Fitting a nanobody to probable pectate lyase C

A phenylalanine sits in a surface loop of probable pectate lyase C from Phycisphaerae, offering a flat, oily ring on an otherwise acid-rich protein. Here we follow a nanobody modelled against that site as a script makes substitutions in it, always starting from the running best. All structures and outcomes are computed predictions, not measurements.

The target: MCCVASEVWHVPTECKTIQAAIDAASDGDEVLVAKGTYVECIDFSGKTISIRSESGAKYTIIDGQEKGTVVSCVRPSSAIMEGFSIVGGAALVGGGIRIENATPIIRSCMIEFNEAGEGGGAYVSAGTPQFDNCVFSFNVADDGDGIWCVNAKPLITACIFAGDSIGYKTGEMITIRDTNSDFGACCIGETCVQTASVACYEAGGFFRGEDERCLDACPETCDEDVNEDRRVNMTDLLRVIGAFGYCP

The starting nanobody: QVQLVESGGGPVEAGGSLRLSCAASGRTFSIDAMAWFRQAPGKEREFLSVLSWSSGYASIADSVKGRFTMSRDPAKITVYLQMNGLKPEDTAVYYCAAPKGPYERKRLLNGAAYDWGQGTQVTVSS

Structure prediction before any mutation:
């Protein structure tokens, strides 16, 4: 008989660390973390569990103390992680979060002060994770301060990238919805709009800088080369012309 | 737009401690971060720490890690720099700063990117 009852594992009252609760949990269980600072690097270990804080990201911090990737999801998993500040990561890839061949949902997290060669906040390879209602800020990497993707199709919704970048190694199409980033001048051809950098990128524009104004930010240009260093990519034309909200 | 006022500096003996404060006013709802710098006589400005306003987490420069800590009081829109184990080489003018836009670690020392306080003198005697 395989009869699974979901359990709730309380940190720190039942398990002293988040990892101890993850290790004890079975698929379908929940790990519930009280407010506080947890100095650890954690690994989901391929478990399909829900890990969430009682008090949200402002009060519940996982600090890697520069000892590695703070959150690893490198085995097939549909885990959910909700309501944490993920800080102090330092790794070659994925300072804050490293996702490989997995489909976790990272929700309502603040991914901050993480460092890597690739993906300061998060590194995503060969997966379809979701980042929902997250803030990426103060992360640093050679490539992708916020997120770096390699052969992956993350879904990014309702996130804020505050000075952090999103990037990819291959020609993957990243799905971004309702997401804000640095505000500044965005040139779509000769038309200038004040908008978030992520929205500029998604619309096929060239983001001039966070402090730029649309007074003199867009030089007269020719549009024959929409996929070069003016930050226009292959899908941007579709998005500029009518993908936004017009569905006959 | 943001006005920053430092306080808490002054003379201190070697081995002693000081707590600097920086109160922000004006358009404070736009603050993402606050930072501490110092400048010793004849030296370049040195980055010490930066704090995320949202999380309260602070990154401390390696040169003072273990001795200095940064914290905040969100109700007062104030950040603090707690300085312990002070040495004569810590003698400097200490500045509070707030980035005008999102903080970028790769551009720490671009002074034009910050709103600055007037500074407070710390003098550590031997």
């Amino acid at each position: 008989m395989c009869c699974v009852a979901s359990e709730v594992w309380h940190v720190p009252t039942e398990c002293k660390t988040i990892q101890a609760a993850i290790d004890a949990a079975s698929d379908g269980d929940e790990v519930l973390v009280a407010k506080g600072t947890y100095v650890e690097c954690i690994d989901f270990s391929g478990k399909t569990i829900s890990i969430r804080s009682e008090s949200g990201a402002k009060y519940t911090i996982i600090d890697g103390q520069e000892k590695g990737t703070v959150v690893s999801c490198v085995r097939p998993s549909s885990a959910i992680m909700e309501g944490f500040s993920i800080v102090g990561g330092a790794a070659l890839v994925g300072g804050g979060i490293r996702i490989e061949n997995a489909t976790p949902i990272i929700r309502s997290c603040m991914i901050e002060f993480n460092e890597a060669g690739e993906g300061g906040g998060a590194y995503v390879s060969a997966g379809t994770p979701q980042f929902d209602n997250c803030v990426f800020s103060f992360n640093v990497a050679d490539d992708g301060d916020g997120i770096w993707c390699v052969n992956a199709k993350p879904l990014i919704t309702a996130c804020i990238f505050a000075g952090d970048s999103i990037g990819y190694k291959t020609g993957e199409m990243i799905t971004i919805r309702d997401t804000n980033s640095d505000f500044g001048a965005c040139c779509i051809g000769e038309t200038c709009v004040q908008t978030a950098s992520v929205a500029c990128y998604e619309a096929g524009g060239f983001f001039r800088g966070e402090d730029e104004r649309c007074l003199d930010a867009c030089p007269e240009t020719c549009d024959e080369d929409v996929n070069e260093d003016r930050r226009v990519n292959m899908t941007d034309l579709l998005r500029v012309i009518g993908a936004f909200g017009y569905c006959p | 737009q943001v006005q920053l006022v430092e306080s808490g500096g002054g003379p201190v003996e070697a081995g002693g401690s000081l707590r600097l404060s920086c109160a922000a006013s004006g358009r404070t709802f736009s603050i993402d971060a606050m930072a501490w710098f110092r400048q010793a006589p004849g030296k370049e400005r040195e980055f010490l720490s930066v704090l995320s306003w949202s999380s309260g987490y602070a990154s401390i420069a390696d040169s003072v890690k273990g001795r200095f800590t940064m914290s905040r009081d969100p109700a007062k829109i104030t950040v603090y720099l707690q300085m312990n184990g002070l040495k004569p080489e810590d003698t400097a003018v200490y500045y509070c700063a707030a980035p005008k836009g999102p903080y970028e670690r790769k551009r720490l020392l671009n002074g034009a990117a910050y709103d600055w306080g007037q500074g407070t003198q710390v003098t550590v005697s031997s």

Numbering is sequential along each chain, without an antibody scheme. That phenylalanine is target Phe138, and binder Ala33, Ser52 and Tyr103 start out against it. The nanobody's second binding loop, CDR2, covers target Glu112 and Phe113, while CDR3 reaches target Glu115 and Asp145.

For the first mutant, Ser52 to Arg with Ser55 to Thr, the prediction is impaired binding. Both CDR2 serines originally hydrogen-bond to target Glu112. Arg52 forms a salt bridge there, while Thr55 moves to target Lys58 and Ile61. The nanobody shifts, parting its Tyr103 from target Phe138 and its Arg105 from target Glu115, which may outweigh the new bridge.

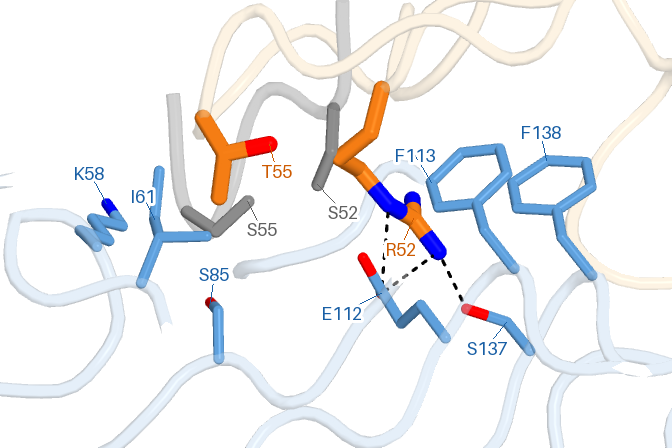
Ser52 to Arg and Ser55 to Thr near target Lys58, Glu112 and Phe113, with old side chains gray, new ones orange and target residues blue. Dashes in these pictures mark polar contacts in a single prediction; the description keeps to bonds found in a majority of the models.

Pairing Asp32 to Tyr with Ser52 to Arg is predicted to be detrimental. Asp32, in CDR1, only grazes target Phe138, and Ser52 bonds to target Glu112. The mutant cannot be placed reliably, so its new contacts are unknown.

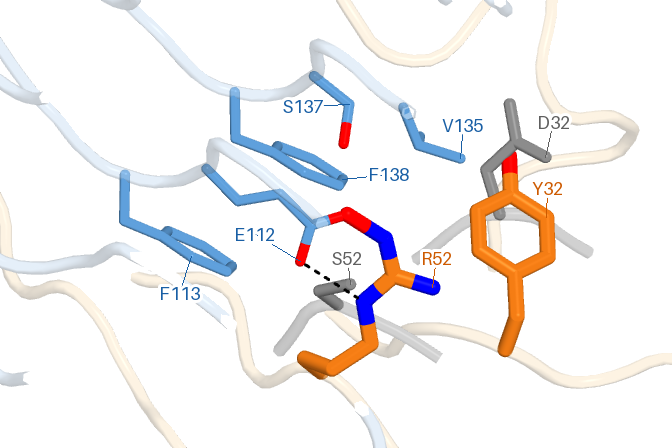
Asp32 to Tyr and Ser52 to Arg near target Glu112, Ser137 and Phe138.

Bearing Gly101 to Ile and Lys106 to Arg in CDR3, the nanobody is expected to bind less strongly. Gly101 brushes target Glu210, while Lys106 engages target Val140, Ala141 and Asp145. No dependable complex emerges to show which substitution is responsible.

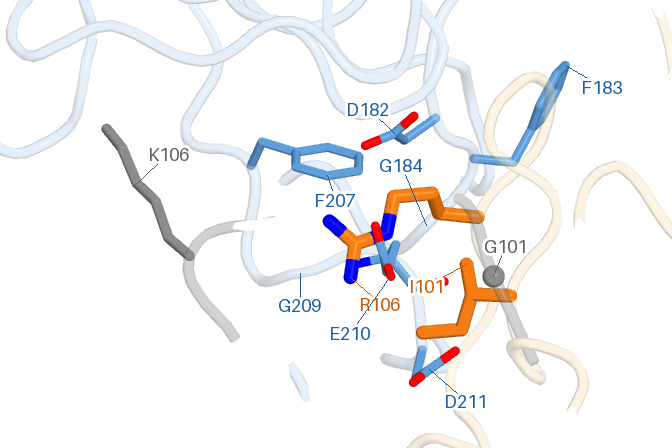
Gly101 to Ile and Lys106 to Arg, laid onto the earlier pose, with target Asp182, Phe183 and Glu210.

Modelling suggests that Ser54 to Gly, Ser55 to Asp and Gly101 to Lys together loosen binding greatly. The mutant's position is uncertain. Asp55 puts an acid where serine bonded to target Glu112, so repulsion is plausible, though the other substitutions may contribute.

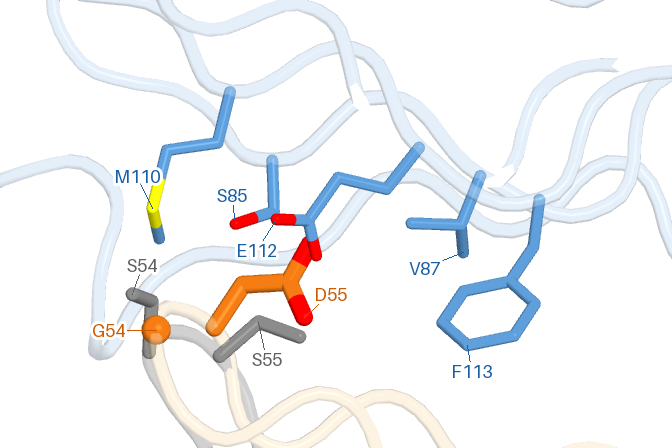
Ser54 to Gly and Ser55 to Asp, laid onto the earlier pose, near target Met110 and Glu112.

The computed result for Leu51 to Asn with Tyr57 to Arg is impaired binding. In CDR2, Leu51 hardly meets the target, but Tyr57 lies across target Asp63, Val87 and Phe113. Losing that ring could be costly, although there is no trustworthy structure to check.

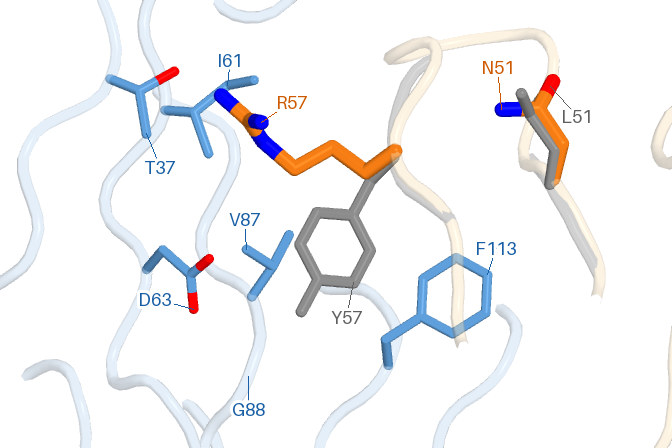
Leu51 to Asn and Tyr57 to Arg, laid onto the earlier pose, near target Asp63, Val87 and Phe113.

Ser52 to Val with Pro102 to Ala is predicted to be highly detrimental. Valine cannot make serine's hydrogen bond to target Glu112, and alanine lacks the rigid ring resting on target Ala162, Gly163 and Asp182. Either loss could matter, as the mutant finds no convincing placement.

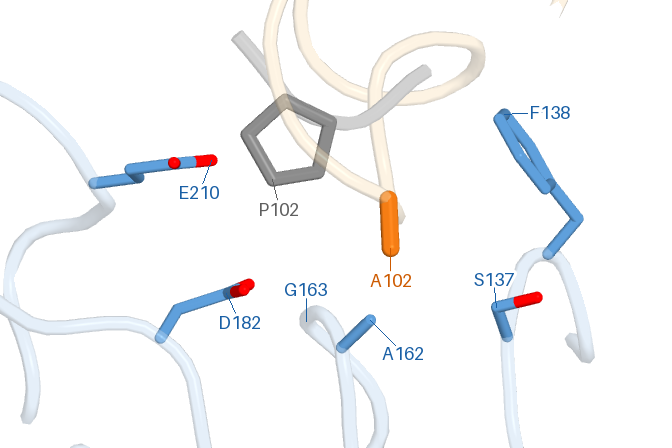
Pro102 to Ala near target Ala162, Gly163 and Asp182.

With Asp32 to Tyr, Ser52 to Arg and Ser55 to Thr, the nanobody is predicted to bind more strongly. It repositions, and where Asp32 only skimmed the surface, Tyr32 hydrogen-bonds to target Ser137 and nestles against target Phe138, Phe183, Ala196, Val198 and Ala199. The two serine bonds to target Glu112 give way to a salt bridge from Arg52, and Thr55 leans on target Lys58 and Met110.

Arg52 fared worse with either partner alone, so the gain appears to depend on the combination. This triple mutant replaces the starting design as the running best.

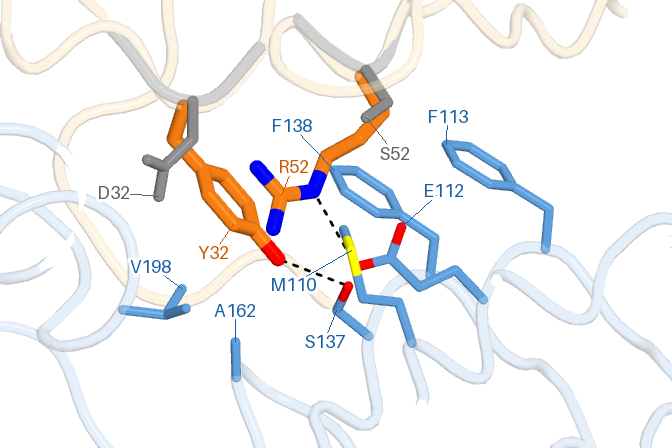
Asp32 to Tyr and Ser52 to Arg near target Glu112, Ser137 and Phe138, with the old binder laid onto the new pose.

The modelled complex suggests that Gly101 to Ile, Pro102 to Gly and Glu104 to Ser leave binding about the same. Ile101 takes over Pro102's contact with target Phe183, Ser104 eases off target Gly163, and binder Tyr103 gains a backbone hydrogen bond to target Ala162. Gains and losses may cancel, and none of the three is carried forward.

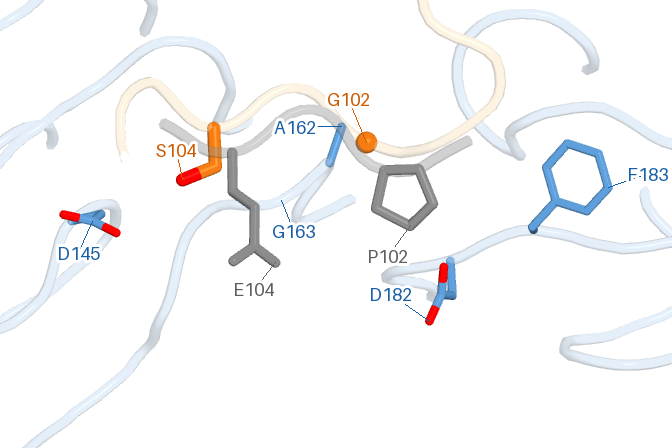
Pro102 to Gly and Glu104 to Ser near target Ala162, Gly163 and Phe183.

For Arg27 to Ile with Glu104 to Ser, the prediction is improved binding, and both are kept. In CDR1, Arg27 touched target Thr191 and bonded to the backbone of target Cys192, whereas Ile27 just brushes target Val193. Ser104 sits more lightly on target Gly163, and binder Tyr103 slips off target Phe138. These losses do not explain the gain, though removing an acid near an acidic surface might help.

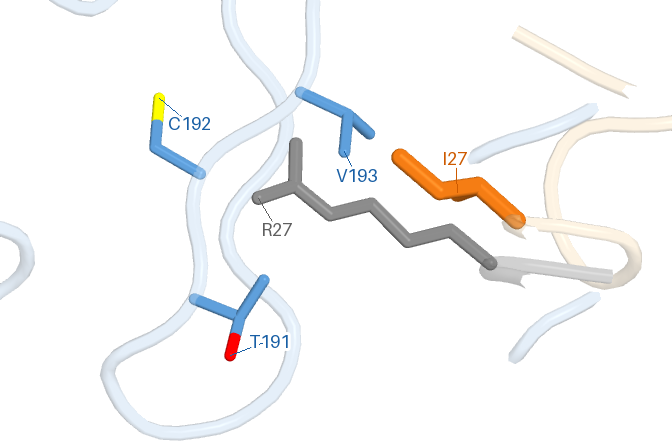
Arg27 to Ile near target Thr191, Cys192 and Val193.

Ser54 to Glu with Lys106 to Arg is predicted to be beneficial. Glu54 settles against target Lys58 and Met110, which the shorter serine scarcely reached. Arg106 gives up target Val140 but retains lysine's bond to the backbone of target Ala141 and its salt bridge to target Asp145. The nanobody shifts, and its Tyr32 now also presses against target Ser137. Neither substitution can be credited alone, and both join the running best.

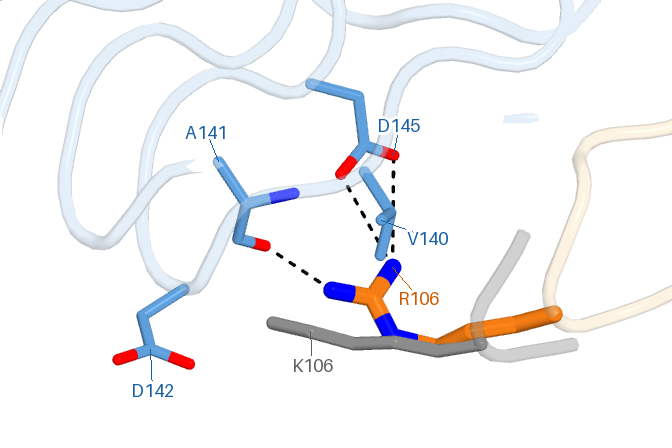
Lys106 to Arg near target Val140, Ala141 and Asp145.

Carrying Ile27 to Arg and Tyr103 to Ile, the nanobody is expected to bind about as strongly as before. Position 27 has no stable contact either way, and both side chains at 103 only skim target Phe138 and Ala162, which may explain the tolerance. Binder Tyr32 loses its snug fit against target Ser137. The running best stays.

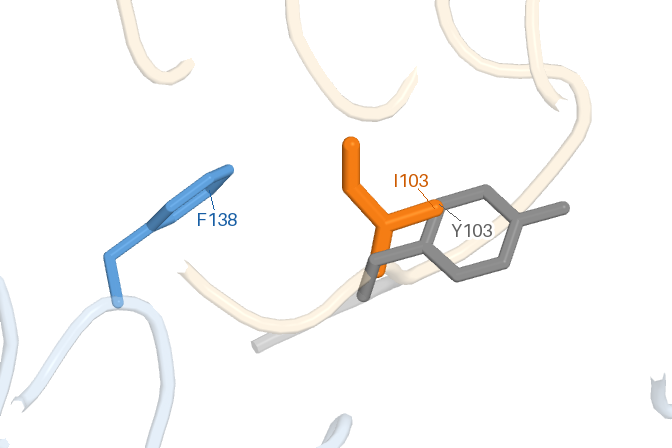
Tyr103 to Ile near target Phe138, with the old binder laid onto the new pose.

Modelling suggests that Ile27 to Arg with Gly101 to Ile loosens binding. Neither position holds the target steadily before or after, and binder Arg107 even gains a contact with target Glu210. The contacts leave this decline unexplained.

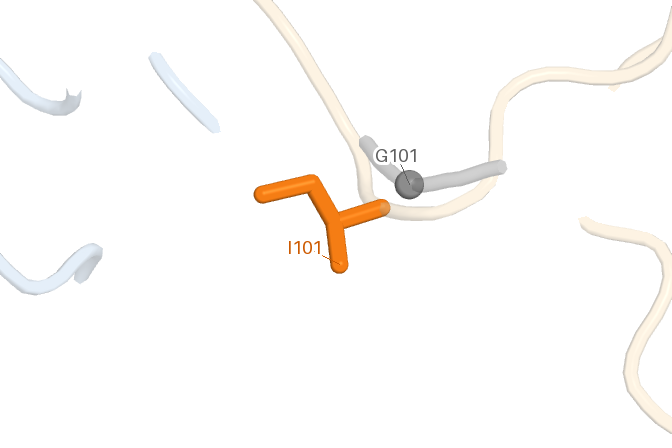
Gly101 to Ile, with no target residue close enough to draw.

The computed result for Arg105 to Asp with Arg107 to Lys is impaired binding. Arg105 bridged to target Glu115 and lay over target Phe138 and Val140, nearly all of which the short, acidic Asp105 gives up. As the nanobody shifts, Lys107 leaves target Glu202 for target Asp145 and Gly163. Binder Arg106 loses both its polar links, and binder Leu108 leaves target Phe138. Lysine's new salt bridge apparently cannot repay that disruption of CDR3.

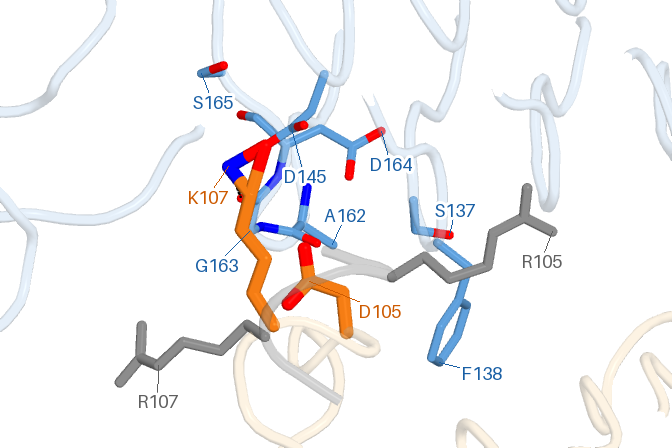
Arg105 to Asp and Arg107 to Lys near target Phe138, Asp145 and Gly163, with the old binder laid onto the new pose.

Arg52 to Glu with Arg107 to Tyr is predicted to be severely detrimental. Arg52 paired with target Glu112, and Arg107 rested on target Glu202. Setting acid against acid at position 52 is a likely problem, but the mutant's geometry is unresolved and Tyr107 may share the blame.

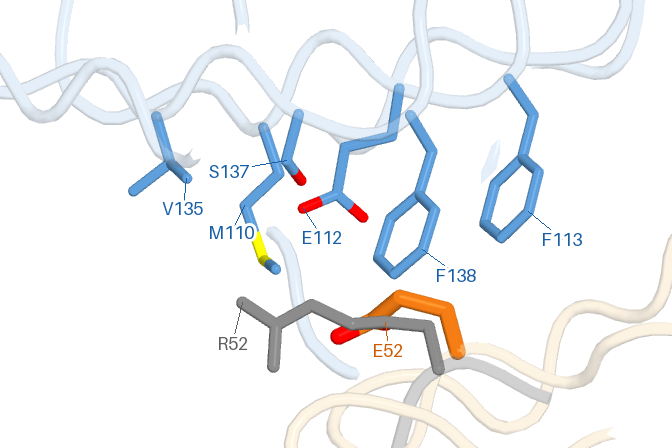
Arg52 to Glu near target Glu112, Phe113 and Phe138.

With Ile27 to Arg, Lys100 to Ser and Tyr103 to Ile, the nanobody is expected to bind less strongly. Ile103 meets target Phe138 more fully than tyrosine did, while positions 27 and 100 make no lasting contact either way. The other two substitutions were neutral together, which points to Lys100 to Ser. The contacts offer no reason, but lysine may support CDR3's shape or attract the acidic target from a distance.

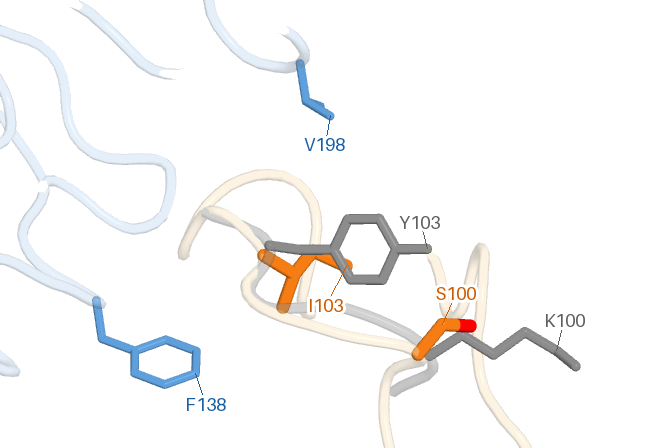
Lys100 to Ser and Tyr103 to Ile with target Phe138 and Val198.

The modelled complex suggests that Tyr32 to Asp with Arg107 to Leu loosens binding sharply. Asp32 loses tyrosine's hold on target Ser137 and Phe138. Leu107 still touches target Glu202 but brings no complementary charge, and binder Asp62 ends up near another acid, target Glu66. The lost ring is a natural suspect, though its effect is not isolated.

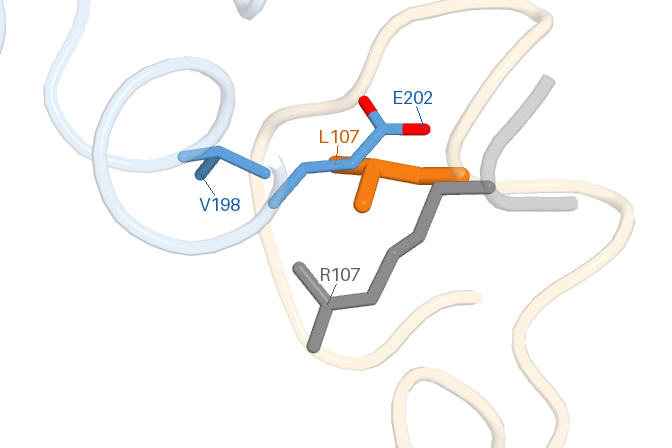
Arg107 to Leu near target Val198 and Glu202.

The best design overall carries Arg27 to Ile, Asp32 to Tyr, Ser52 to Arg, Ser54 to Glu, Ser55 to Thr, Glu104 to Ser and Lys106 to Arg. Its interface is modelled with confidence, and its predicted binding is far better than the starting nanobody's.

Its sequence: QVQLVESGGGPVEAGGSLRLSCAASGITFSIYAMAWFRQAPGKEREFLSVLRWETGYASIADSVKGRFTMSRDPAKITVYLQMNGLKPEDTAVYYCAAPKGPYSRRRLLNGAAYDWGQGTQVTVSS

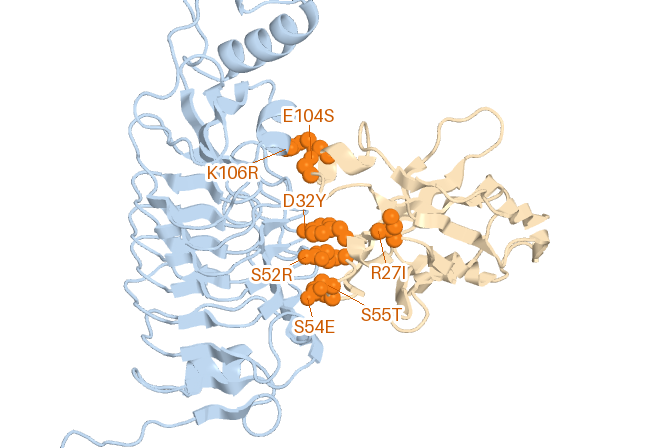
The whole final complex, with the target pale blue, the binder pale orange and side chains that differ from the start as orange spheres.

The predictions favor a binder that covers both of the site's phenylalanines. Binder Tyr32, Ala33, Arg105 and Leu108 surround target Phe138, with tyrosine supplying both a ring and a hydrogen bond to target Ser137. Binder Val50, Arg52, Ser59 and the aromatic Tyr57 cover target Phe113, while binder Glu54 and Thr55, both larger than serine, reach target Lys58 and Met110.

They also favor long, positive side chains facing the acids: binder Arg52 at target Glu112, Arg105 at target Glu115, Arg106 at target Asp145, Arg107 at target Glu202 and framework Lys65 at target Glu66. Mutants that introduce an acid at binder position 32, 52, 55 or 105, or remove Tyr57 or Lys100, all fare worse, though each carries other substitutions too. Those are the changes to avoid, along with judging a residue out of context: Arg52 is part of a predicted gain only when Tyr32 and Thr55 arrive with it.